The target is the nitrogen fixation protein NifX from Nostocales, linked to the assembly of the nitrogenase cofactor; the sequence here may be one domain of it.

Target sequence: MKVAFTTSDGTHIDTHFGVAKEIDVYEVTKDGFNFVETLTFEGDLEEATHEDKITPKMEAILDCKIVYVKAIGKPVGNKLIKQGITLVRAQEYDKIPDILHVLVQSLNGDAPPLLRKALSEENKELVYAYDEE

The site combines a polar loop, Thr7 to His12, with neighboring strands. The strands offer two acids, Glu22 and Asp24, and an aromatic patch of Tyr26, Phe33 and Phe35. Lys21 and Lys95 add positive charge, and Pro97 sits at one edge.

The binder is a nanobody, numbered sequentially along the chain shown. Its first loop (CDR1) holds Leu32 and Asn33, its second (CDR2) residues 50 to 58, and its third (CDR3) residues 98 to 110.

Starting binder: QVQLVESGGGLVQAGGSLRLSCAASGSISRILNMGWYRQAPGKQRELVAVIRGTGSTRYADSVEGRSTISSDNAKNTVYLQLSSLKPEDTAVYYCNAFAVVDASTGEVAEYWGQGTQVTVSS

Modelled complex:
């Protein structure tokens, strides 16, 4: 499955989706995780209307199953969820390598019951995460 | 295998400056990011600075305005320039890298250096 992260440093999920300039994409399987690409969003698209800045980002990640963000606006978040994307709001200290390891464990069914419960509760939080913007 | 070798640590007076270096060697396809973490006795390891292969940087609040991270991609080396050093900056400084180790598969790995001691005397 493809998983995307809004990041400015490649390690932390530290940017709001609407202003993110870089999105890292990984492939996650039962065997591990692999880097796919860094998507970049620069130039006149950031000077355009809010929708113009957002549409290219949304289209670039439509094949992702999970998208990790620091924050996201409600209208954009709703559009991503309607496309079948699981939207995850990262905690301040989350590291991309650590999240990737947890996802691999979850695909193998090796994750401790508490981690599985936290992932389910995190998904519920993400459904409401955009209300905090 | 990838090795990270730190250098440039040592004893320095408060208000002084120091330049740390970290050279990466071994089979690396692409460095995604490199950075510096530090750990003082009895404290948790904390971020200092990170630089991406794209040139993007991030600094911890504790060193922002008095640190600069830079890279020499031809040498697979990153540098941390610390200035206006304080006794609170005394720690072991660790180099960290996250890299693609196989371009055909996209396999990644995380690497840590052995650490270099920085001691700031008052």
């Amino acid at each position: 499955m493809k998983v995307a992260f809004t990041t400015s440093d490649g390690t932390h999920i530290d940017t709001h989706f609407g202003v993110a300039k870089e999105i890292d994409v990984y492939e996650v399987t039962k065997d591990g995780f692999n880097f796919v690409e860094t998507l970049t969003f620069e130039g006149d698209l950031e000077e355009a209307t809010h929708e113009d800045k957002i549409t290219p980002k949304m289209e670039a990640i439509l094949d992702c199953k999970i998208v990790y963000v620091k924050a996201i606006g409600k209208p954009v978040g709703n559009k991503l969820i309607k496309q079948g994307i699981t939207l995850v709001r990262a905690q301040e200290y989350d590291k991309i390598p650590d999240i990737l390891h947890v996802l691999v464990q979850s695909l193998n069914g090796d994750a401790p019951p508490l981690l599985r419960k936290a992932l389910s509760e995190e998904n519920k939080e993400l459904v409401y995460a955009y209300d905090e913007e | 295998q990838v090795q990270l070798v730190e250098s440039g640590g040592g004893l320095v007076q408060a208000g002084g400056s120091l330049r740390l270096s970290c050279a990466a060697s071994g089979s690396i396809s692409r460095i995604l990011n490199m950075g510096w973490y530090r750990q003082a006795p009895g404290k948790q390891r904390e971020l200092v600075a990170v630089i991406r292969g794209t040139g993007s940087t991030r600094y911890a609040d504790s060193v922002e305005g008095r640190s600069t991270i830079s890279s020499d991609n031809a040498k697979n080396t990153v540098y941390l320039q610390l200035s206006s050093l304080k006794p609170e900056d005394t720690a072991v400084y660790y180099c960290n890298a996250f890299a693609v180790v196989d371009a055909s598969t996209g396999e990644v790995a995380e690497y840590w250096g052995q650490g270099t001691q920085v001691t700031v005397s008052s």

All structures and outcomes below are computed, not measured, so experiments might show something different.

### Step 1: S56R

The mutation is in CDR2, where the binder's Ser56 hydrogen-bonds to the target's Glu22. Following S56R, predicted binding to the target is enhanced, and the variant becomes the running best. Arg56 now forms a salt bridge with Glu22 and packs against Glu22 and Lys21. The likely gain is charge pairing with the acid, which seems to outweigh having Lys21, a like charge, close by.

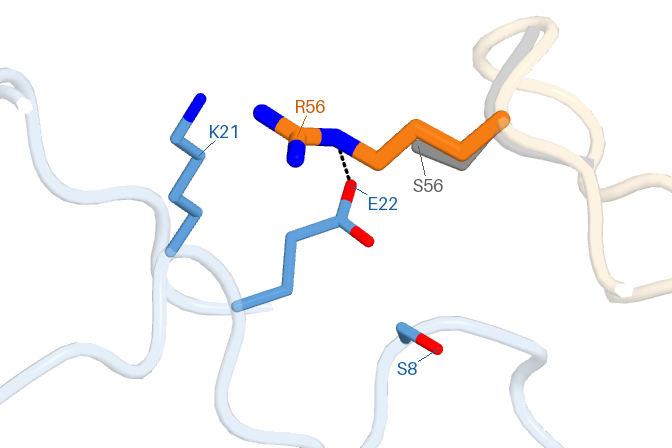
Close-up of S56R, with the old side chain gray, the new one orange and the target's Ser8, Lys21 and Glu22 blue. These views use one predicted model apiece and draw its polar contacts as dashes; the text follows the consensus of the predictions, so the two can differ.

### Step 2: N33S

In CDR1, the binder's Asn33 hydrogen-bonds to the target's Thr11 and to the backbone of Gly10. The predicted affinity conferred by N33S about equals that of the running best, which stays as it is. Ser33 keeps the Thr11 hydrogen bond and packs on Gly10, while the binder's Arg30 now packs on Phe35. Probably a small polar side chain is enough to hold this spot.

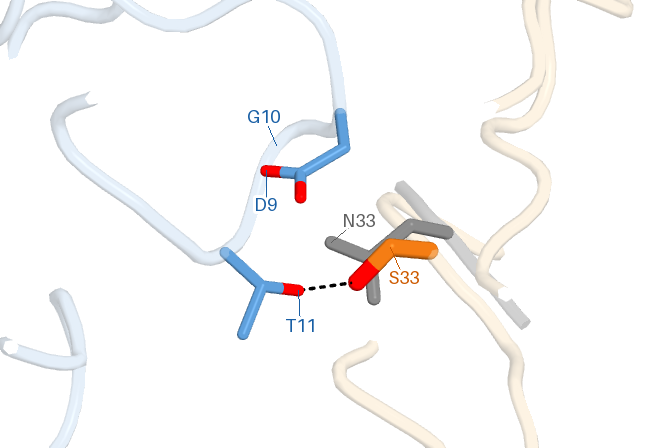
Close-up of N33S with the target's Asp9, Gly10 and Thr11.

### Step 3: L32F

Next door in CDR1, the binder's Leu32 packs on the target's Phe35. Carrying L32F, the binder is predicted to attach to the target far less firmly, so the mutation is dropped. The model gives no reliable placement for Phe32, and new contacts cannot be read. The larger aromatic ring may simply not fit where leucine does.

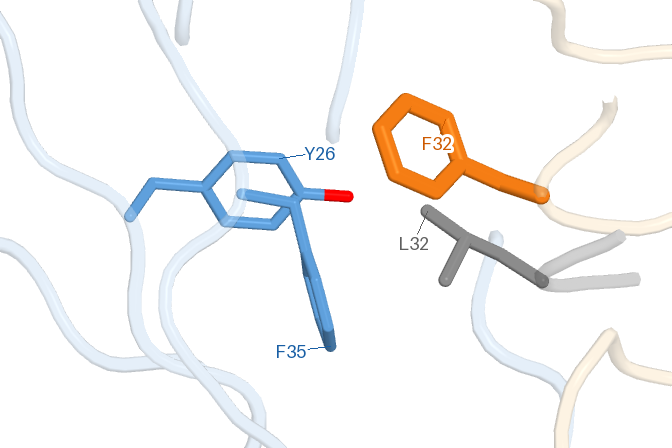
Close-up of L32F with the target's Tyr26 and Phe35.

### Step 4: R58Y

At the far end of CDR2, the binder's Arg58 forms salt bridges with the target's Asp9 and Asp14, and also hydrogen-bonds to His12. R58Y likely disfavors complex formation, by the model's reckoning, and the running best is unchanged. Tyr58 packs on Asp9 alone. Elsewhere, Asn33 loses its hydrogen bond to Thr11 but packs on Gly10, Leu47 leaves His12, and Arg52 loses its hydrogen bond to Thr38. A neutral ring cannot replace the two salt bridges, which probably matters in this background.

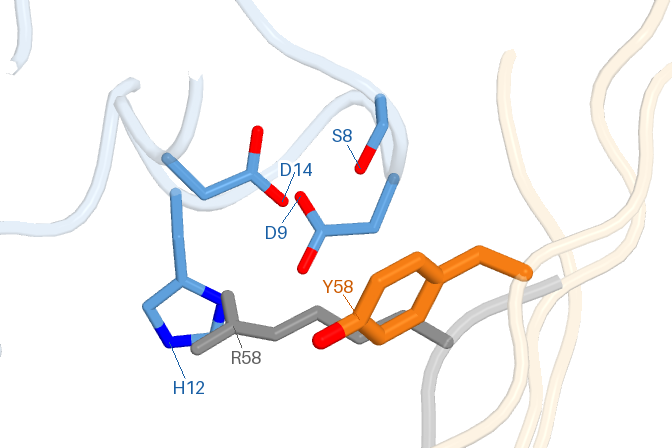
Close-up of R58Y with the target's Ser8, Asp9, His12 and Asp14.

### Step 5: R30Y + L32D + V108M

Two mutations fall in CDR1 and one in CDR3. The binder's Arg30 makes only marginal contact with the target's Phe35, Leu32 packs on that same residue, and Val108 packs on Tyr26, Phe33 and Phe35. With R30Y + L32D + V108M, predicted binding comes out far weaker than for the running best, which is kept. No trustworthy placement emerges for the new side chains. A charged aspartate suits an aromatic neighbor poorly, but the three changes cannot be separated.

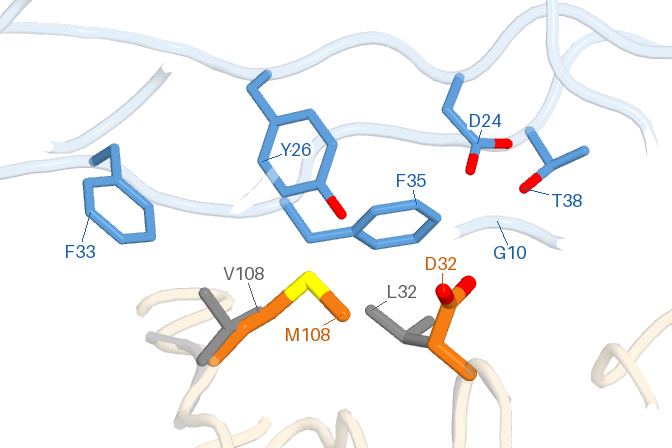
Close-up of V108M and L32D, the variant laid onto the earlier design's pose, with the target's Gly10, Asp24, Tyr26, Phe33, Phe35 and Thr38.

### Step 6: V100L

In CDR3, the binder's Val100 packs on the target's Phe35. Following V100L, predicted binding to the target is essentially unaltered, and the running best stands. Leu100 touches Phe35 only lightly. One greasy side chain replaces another here, which may be why little changes.

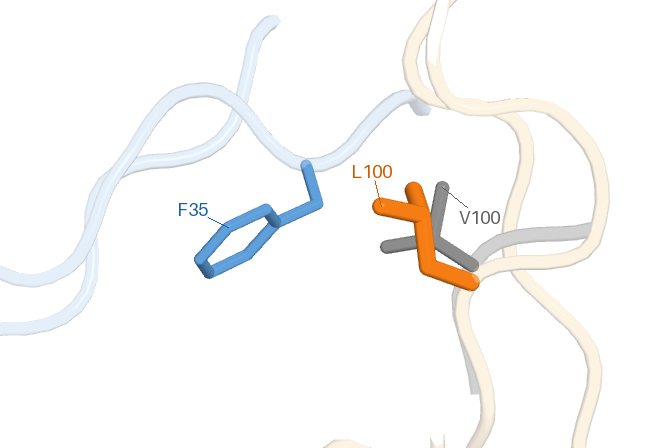
Close-up of V100L with the target's Phe35.

### Step 7: N33L

Back in CDR1, the binder's Asn33 still hydrogen-bonds to the target's Thr11 and the Gly10 backbone. The predicted affinity conferred by N33L trails that of the running best by a wide margin, and the mutation is not kept. Leu33 has no dependable modelled position. Its side chain cannot hydrogen-bond, a likely handicap beside this polar loop.

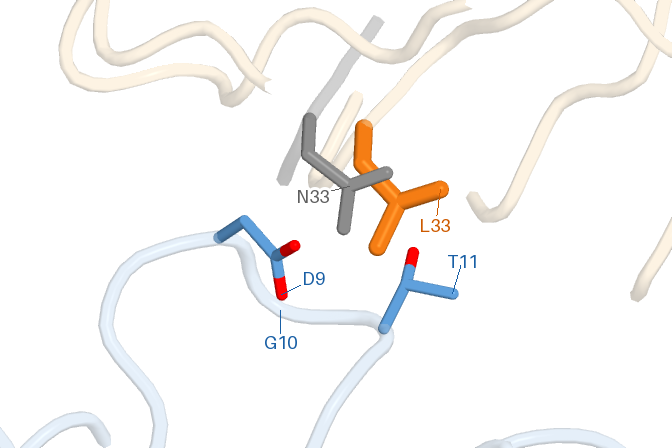
Close-up of N33L with the target's Asp9, Gly10 and Thr11.

### Step 8: N33H + R58L + F98N

This variant changes all three binding loops. In the running best, the binder's Asn33 hydrogen-bonds to the target's Thr11 and Gly10 backbone, Arg58 pairs with Asp9 and Asp14, and Phe98 packs on Tyr26, Phe33 and Pro97. Carrying N33H + R58L + F98N, the binder is predicted to attach less firmly, and the running best remains. The new contacts are too uncertain to describe. R58L removes a charge facing two acids and F98N removes an aromatic ring from a greasy patch; either could contribute, and nothing here isolates one.

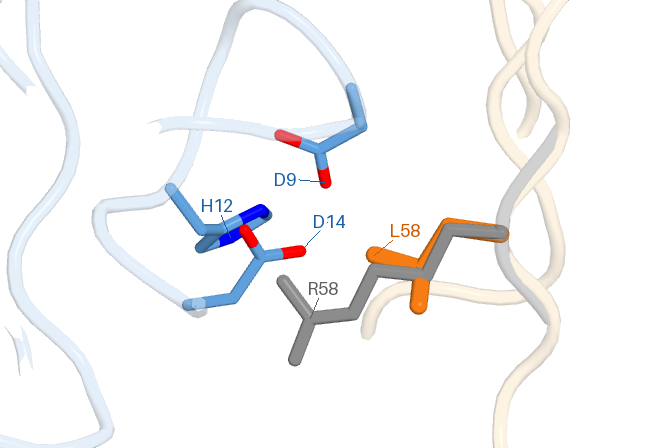
Close-up of R58L, the variant laid onto the earlier design's pose, with the target's Asp9, His12 and Asp14.

### Step 9: V108I

In CDR3, the binder's Val108 packs against the target's Tyr26, Phe33 and Phe35. V108I likely disfavors complex formation strongly, according to the prediction, so Val108 stays. Ile108 cannot be placed with confidence. Since the two side chains are alike in character, the slightly greater size is the natural suspect, though the contacts do not show it.

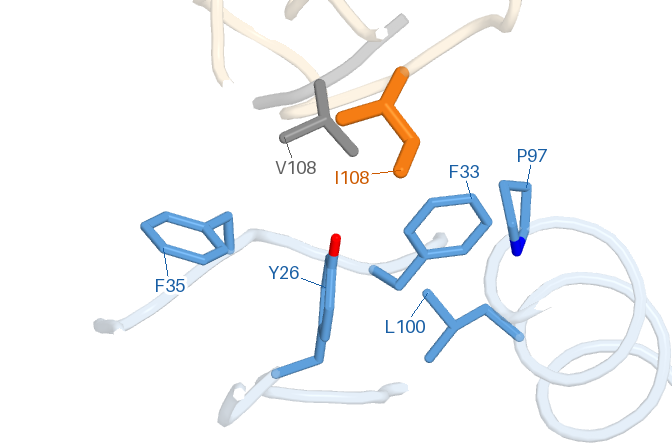
Close-up of V108I with the target's Tyr26, Phe33, Phe35, Pro97 and Leu100.

### Step 10: L32W

The binder's Leu32, in CDR1, again starts out packed on the target's Phe35. With L32W, predicted binding comes out far weaker than for the running best, which carries on unchanged. Trp32 gets no dependable placement. As with phenylalanine here, the bulk of the ring system is a plausible cause.

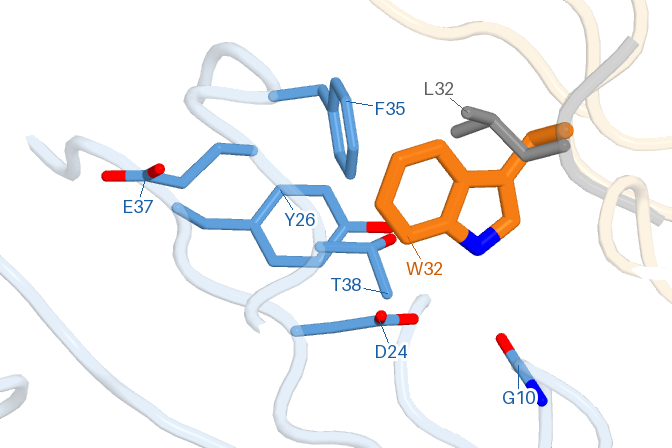
Close-up of L32W, the variant laid onto the earlier design's pose, with the target's Gly10, Asp24, Tyr26, Phe35, Glu37 and Thr38.

### Step 11: R52Y

In the middle of CDR2, the binder's Arg52 forms salt bridges with the target's Glu22 and Asp24, hydrogen-bonds to Thr38, and packs on Ser8 and Asp9. Following R52Y, predicted binding to the target is sharply reduced, and Arg52 is retained. No reliable contacts can be assigned to Tyr52. Tyrosine lacks the positive charge that answers the two acids, which probably explains much of the loss.

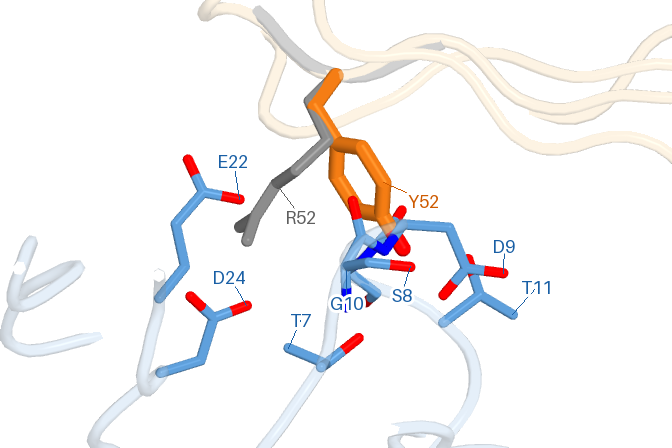
Close-up of R52Y, the variant laid onto the earlier design's pose, with the target's Thr7, Ser8, Asp9, Gly10, Thr11, Glu22 and Asp24.

### Step 12: N33R

The binder's Asn33 is changed once more, from the same hydrogen bonds to the target's Thr11 and Gly10 backbone. The predicted affinity conferred by N33R trails far behind that of the running best, and asparagine stays. Arg33 has no settled modelled position. Arginine can hydrogen-bond, so polarity alone does not seem to be enough; its length may be the trouble.

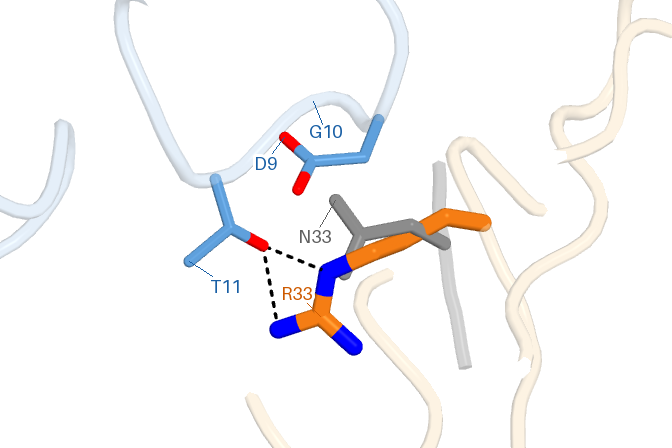
Close-up of N33R with the target's Asp9, Gly10 and Thr11.

### Step 13: N33M

At the same CDR1 position, methionine replaces the Asn33 that bonds to the target's Thr11 and Gly10 backbone. Carrying N33M, the binder is predicted to attach to the target less firmly, and the running best holds. Met33 cannot be placed with confidence. Like leucine, it offers a greasy side chain to a polar loop, a likely mismatch.

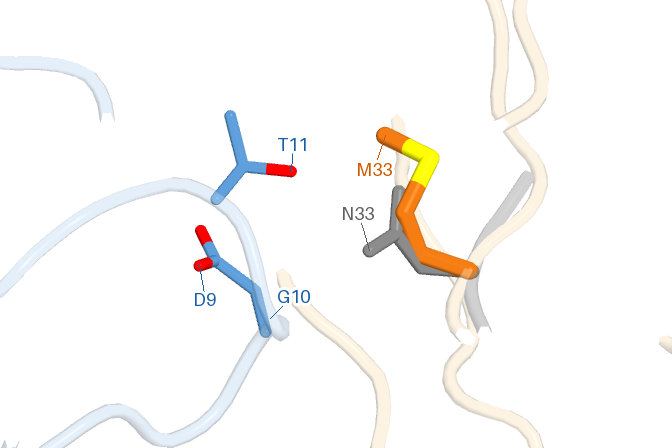
Close-up of N33M with the target's Asp9, Gly10 and Thr11.

### Step 14: G53H

The binder's Gly53, in CDR2, has no steady contact with the target. G53H likely favors complex formation strongly, on the model's evidence, and the variant becomes the running best, joining S56R. His53 hydrogen-bonds to the target's Thr38, and the binder's Thr54 now packs on Glu22 and Thr38. Asn33 packs on Gly10 but loses its Thr11 hydrogen bond; Leu47 leaves His12, and Arg52 gives up its own bond to Thr38. The likely benefit is a polar side chain where there was none.

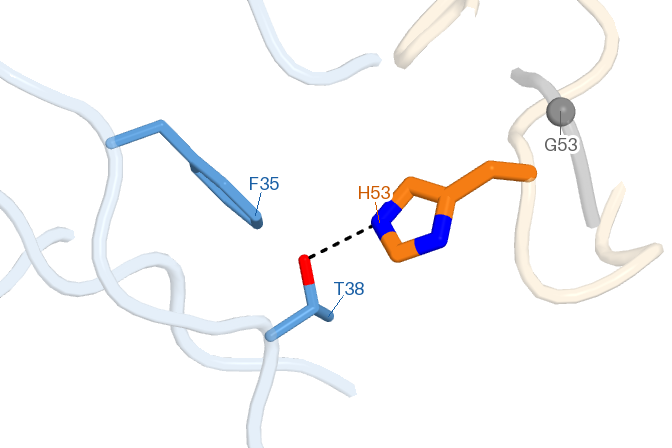
Close-up of G53H with the target's Phe35 and Thr38.

### Step 15: T54R + R58G + V108N

Two mutations are in CDR2 and one in CDR3. The binder's Thr54 hydrogen-bonds to the target's Glu22 and packs on Glu22 and Thr38; Arg58 pairs with Asp9 and Asp14; Val108 packs on Tyr26, Phe33 and Phe35. With T54R + R58G + V108N, predicted binding comes out far weaker than for the running best, which is kept. No firm contacts can be read. Placing polar asparagine against the aromatic patch may hurt, but the shares of the three changes are unknown.

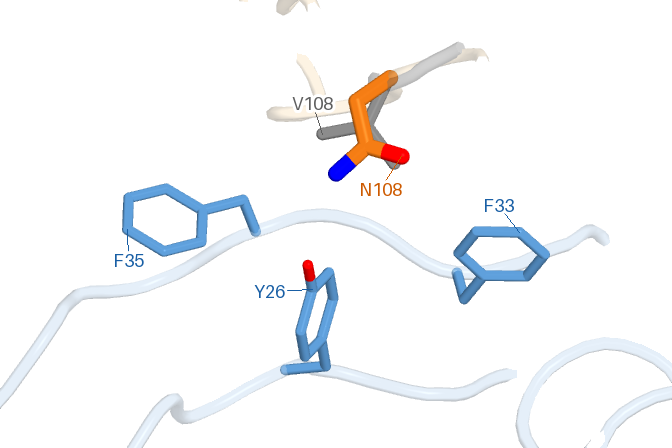
Close-up of V108N, the variant laid onto the earlier design's pose, with the target's Tyr26, Phe33 and Phe35.

### Step 16: R58Y + F98L + V100F

One mutation is in CDR2 and two are in CDR3. The binder's Arg58 pairs with the target's Asp9 and Asp14, Phe98 packs on Tyr26 and Pro97, and Val100 packs on Phe35. Following R58Y + F98L + V100F, predicted binding to the target is enhanced, and all three join the running best. Tyr58 packs on Ser8, Phe100 on Phe35, and Leu98 makes only light contact. Asn33 gains a hydrogen bond to the Asp9 backbone, Leu47 packs on Asp9, and Glu107 on Phe33. In exchange, Thr105 loses its backbone hydrogen bond to Asn34, and Val108 its packing on Phe33 and Phe35. Ring against ring at Phe100 may help, but the credit cannot be divided.

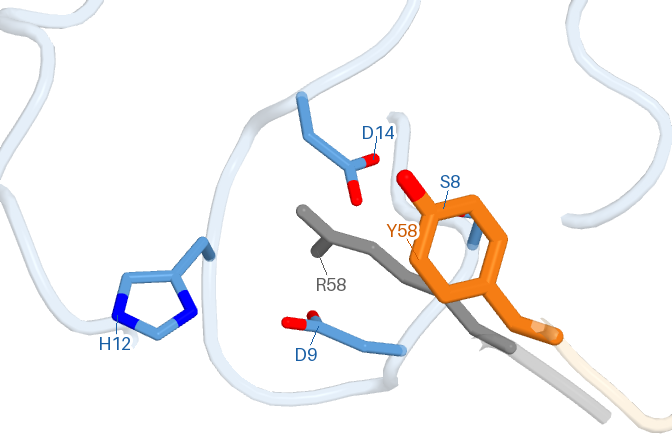
Close-up of R58Y with the target's Ser8, Asp9, His12 and Asp14.

### Step 17: T54H

In CDR2, the binder's Thr54 hydrogen-bonds to the target's Glu22 and packs on Glu22 and Thr38. The predicted affinity conferred by T54H trails far behind that of the running best, so Thr54 stays. His54 keeps the hydrogen bond and the Thr38 packing but loses its packing on Glu22, and Arg52 no longer packs on Asp9. Meanwhile, Leu98 and Val108 gain contact with Pro97, and Val108 with Phe33. These mixed changes do not explain so large a drop.

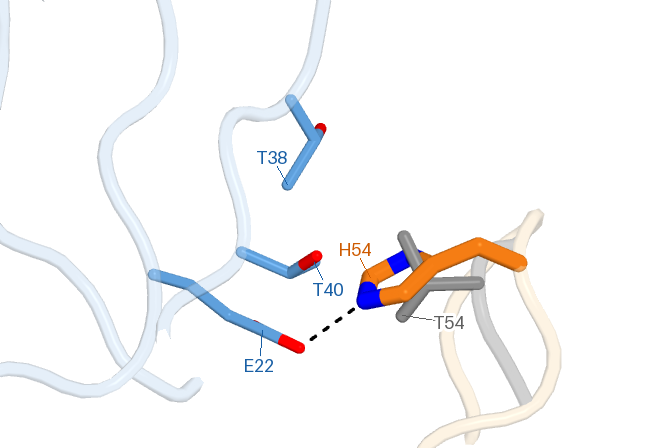
Close-up of T54H with the target's Glu22, Thr38 and Thr40.

### Where the design ends

The overall best is the running best from step 16, carrying S56R + G53H + R58Y + F98L + V100F. Its predicted binding is far stronger than the starting design's.

Final binder: QVQLVESGGGLVQAGGSLRLSCAASGSISRILNMGWYRQAPGKQRELVAVIRHTGRTYYADSVEGRSTISSDNAKNTVYLQLSSLKPEDTAVYYCNALAFVDASTGEVAEYWGQGTQVTVSS

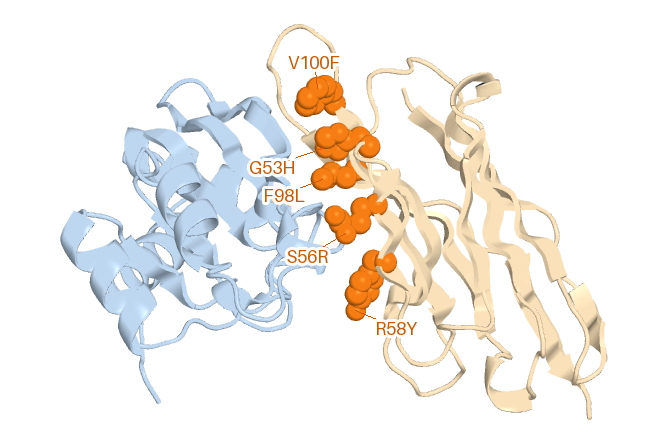
The whole final complex, target pale blue and binder pale orange, with the side chains that differ from the start as orange spheres.

### What this target wants from a binder

The predictions favor positive charge in CDR2 facing the target's acids: Arg52 for Glu22 and Asp24, and Arg56 for Glu22. Beside them, His53 adds a polar contact to Thr38, and Thr54 is best left alone, since histidine there costs a great deal.

In CDR1, position 33 favors a small polar side chain, asparagine or serine, against the Gly10 loop; leucine, methionine and arginine all score as losses. Position 32 favors leucine on Phe35, with phenylalanine and tryptophan best avoided.

In CDR3, Val108 looks intolerant even of isoleucine. Position 100 accepts valine or leucine about equally, and phenylalanine appears in the best design, though only alongside other changes. Position 58 depends on its surroundings: tyrosine in place of arginine is unfavorable alone in the earlier background, yet is part of a later winning combination. Whether it helps there, or is merely carried along, remains open.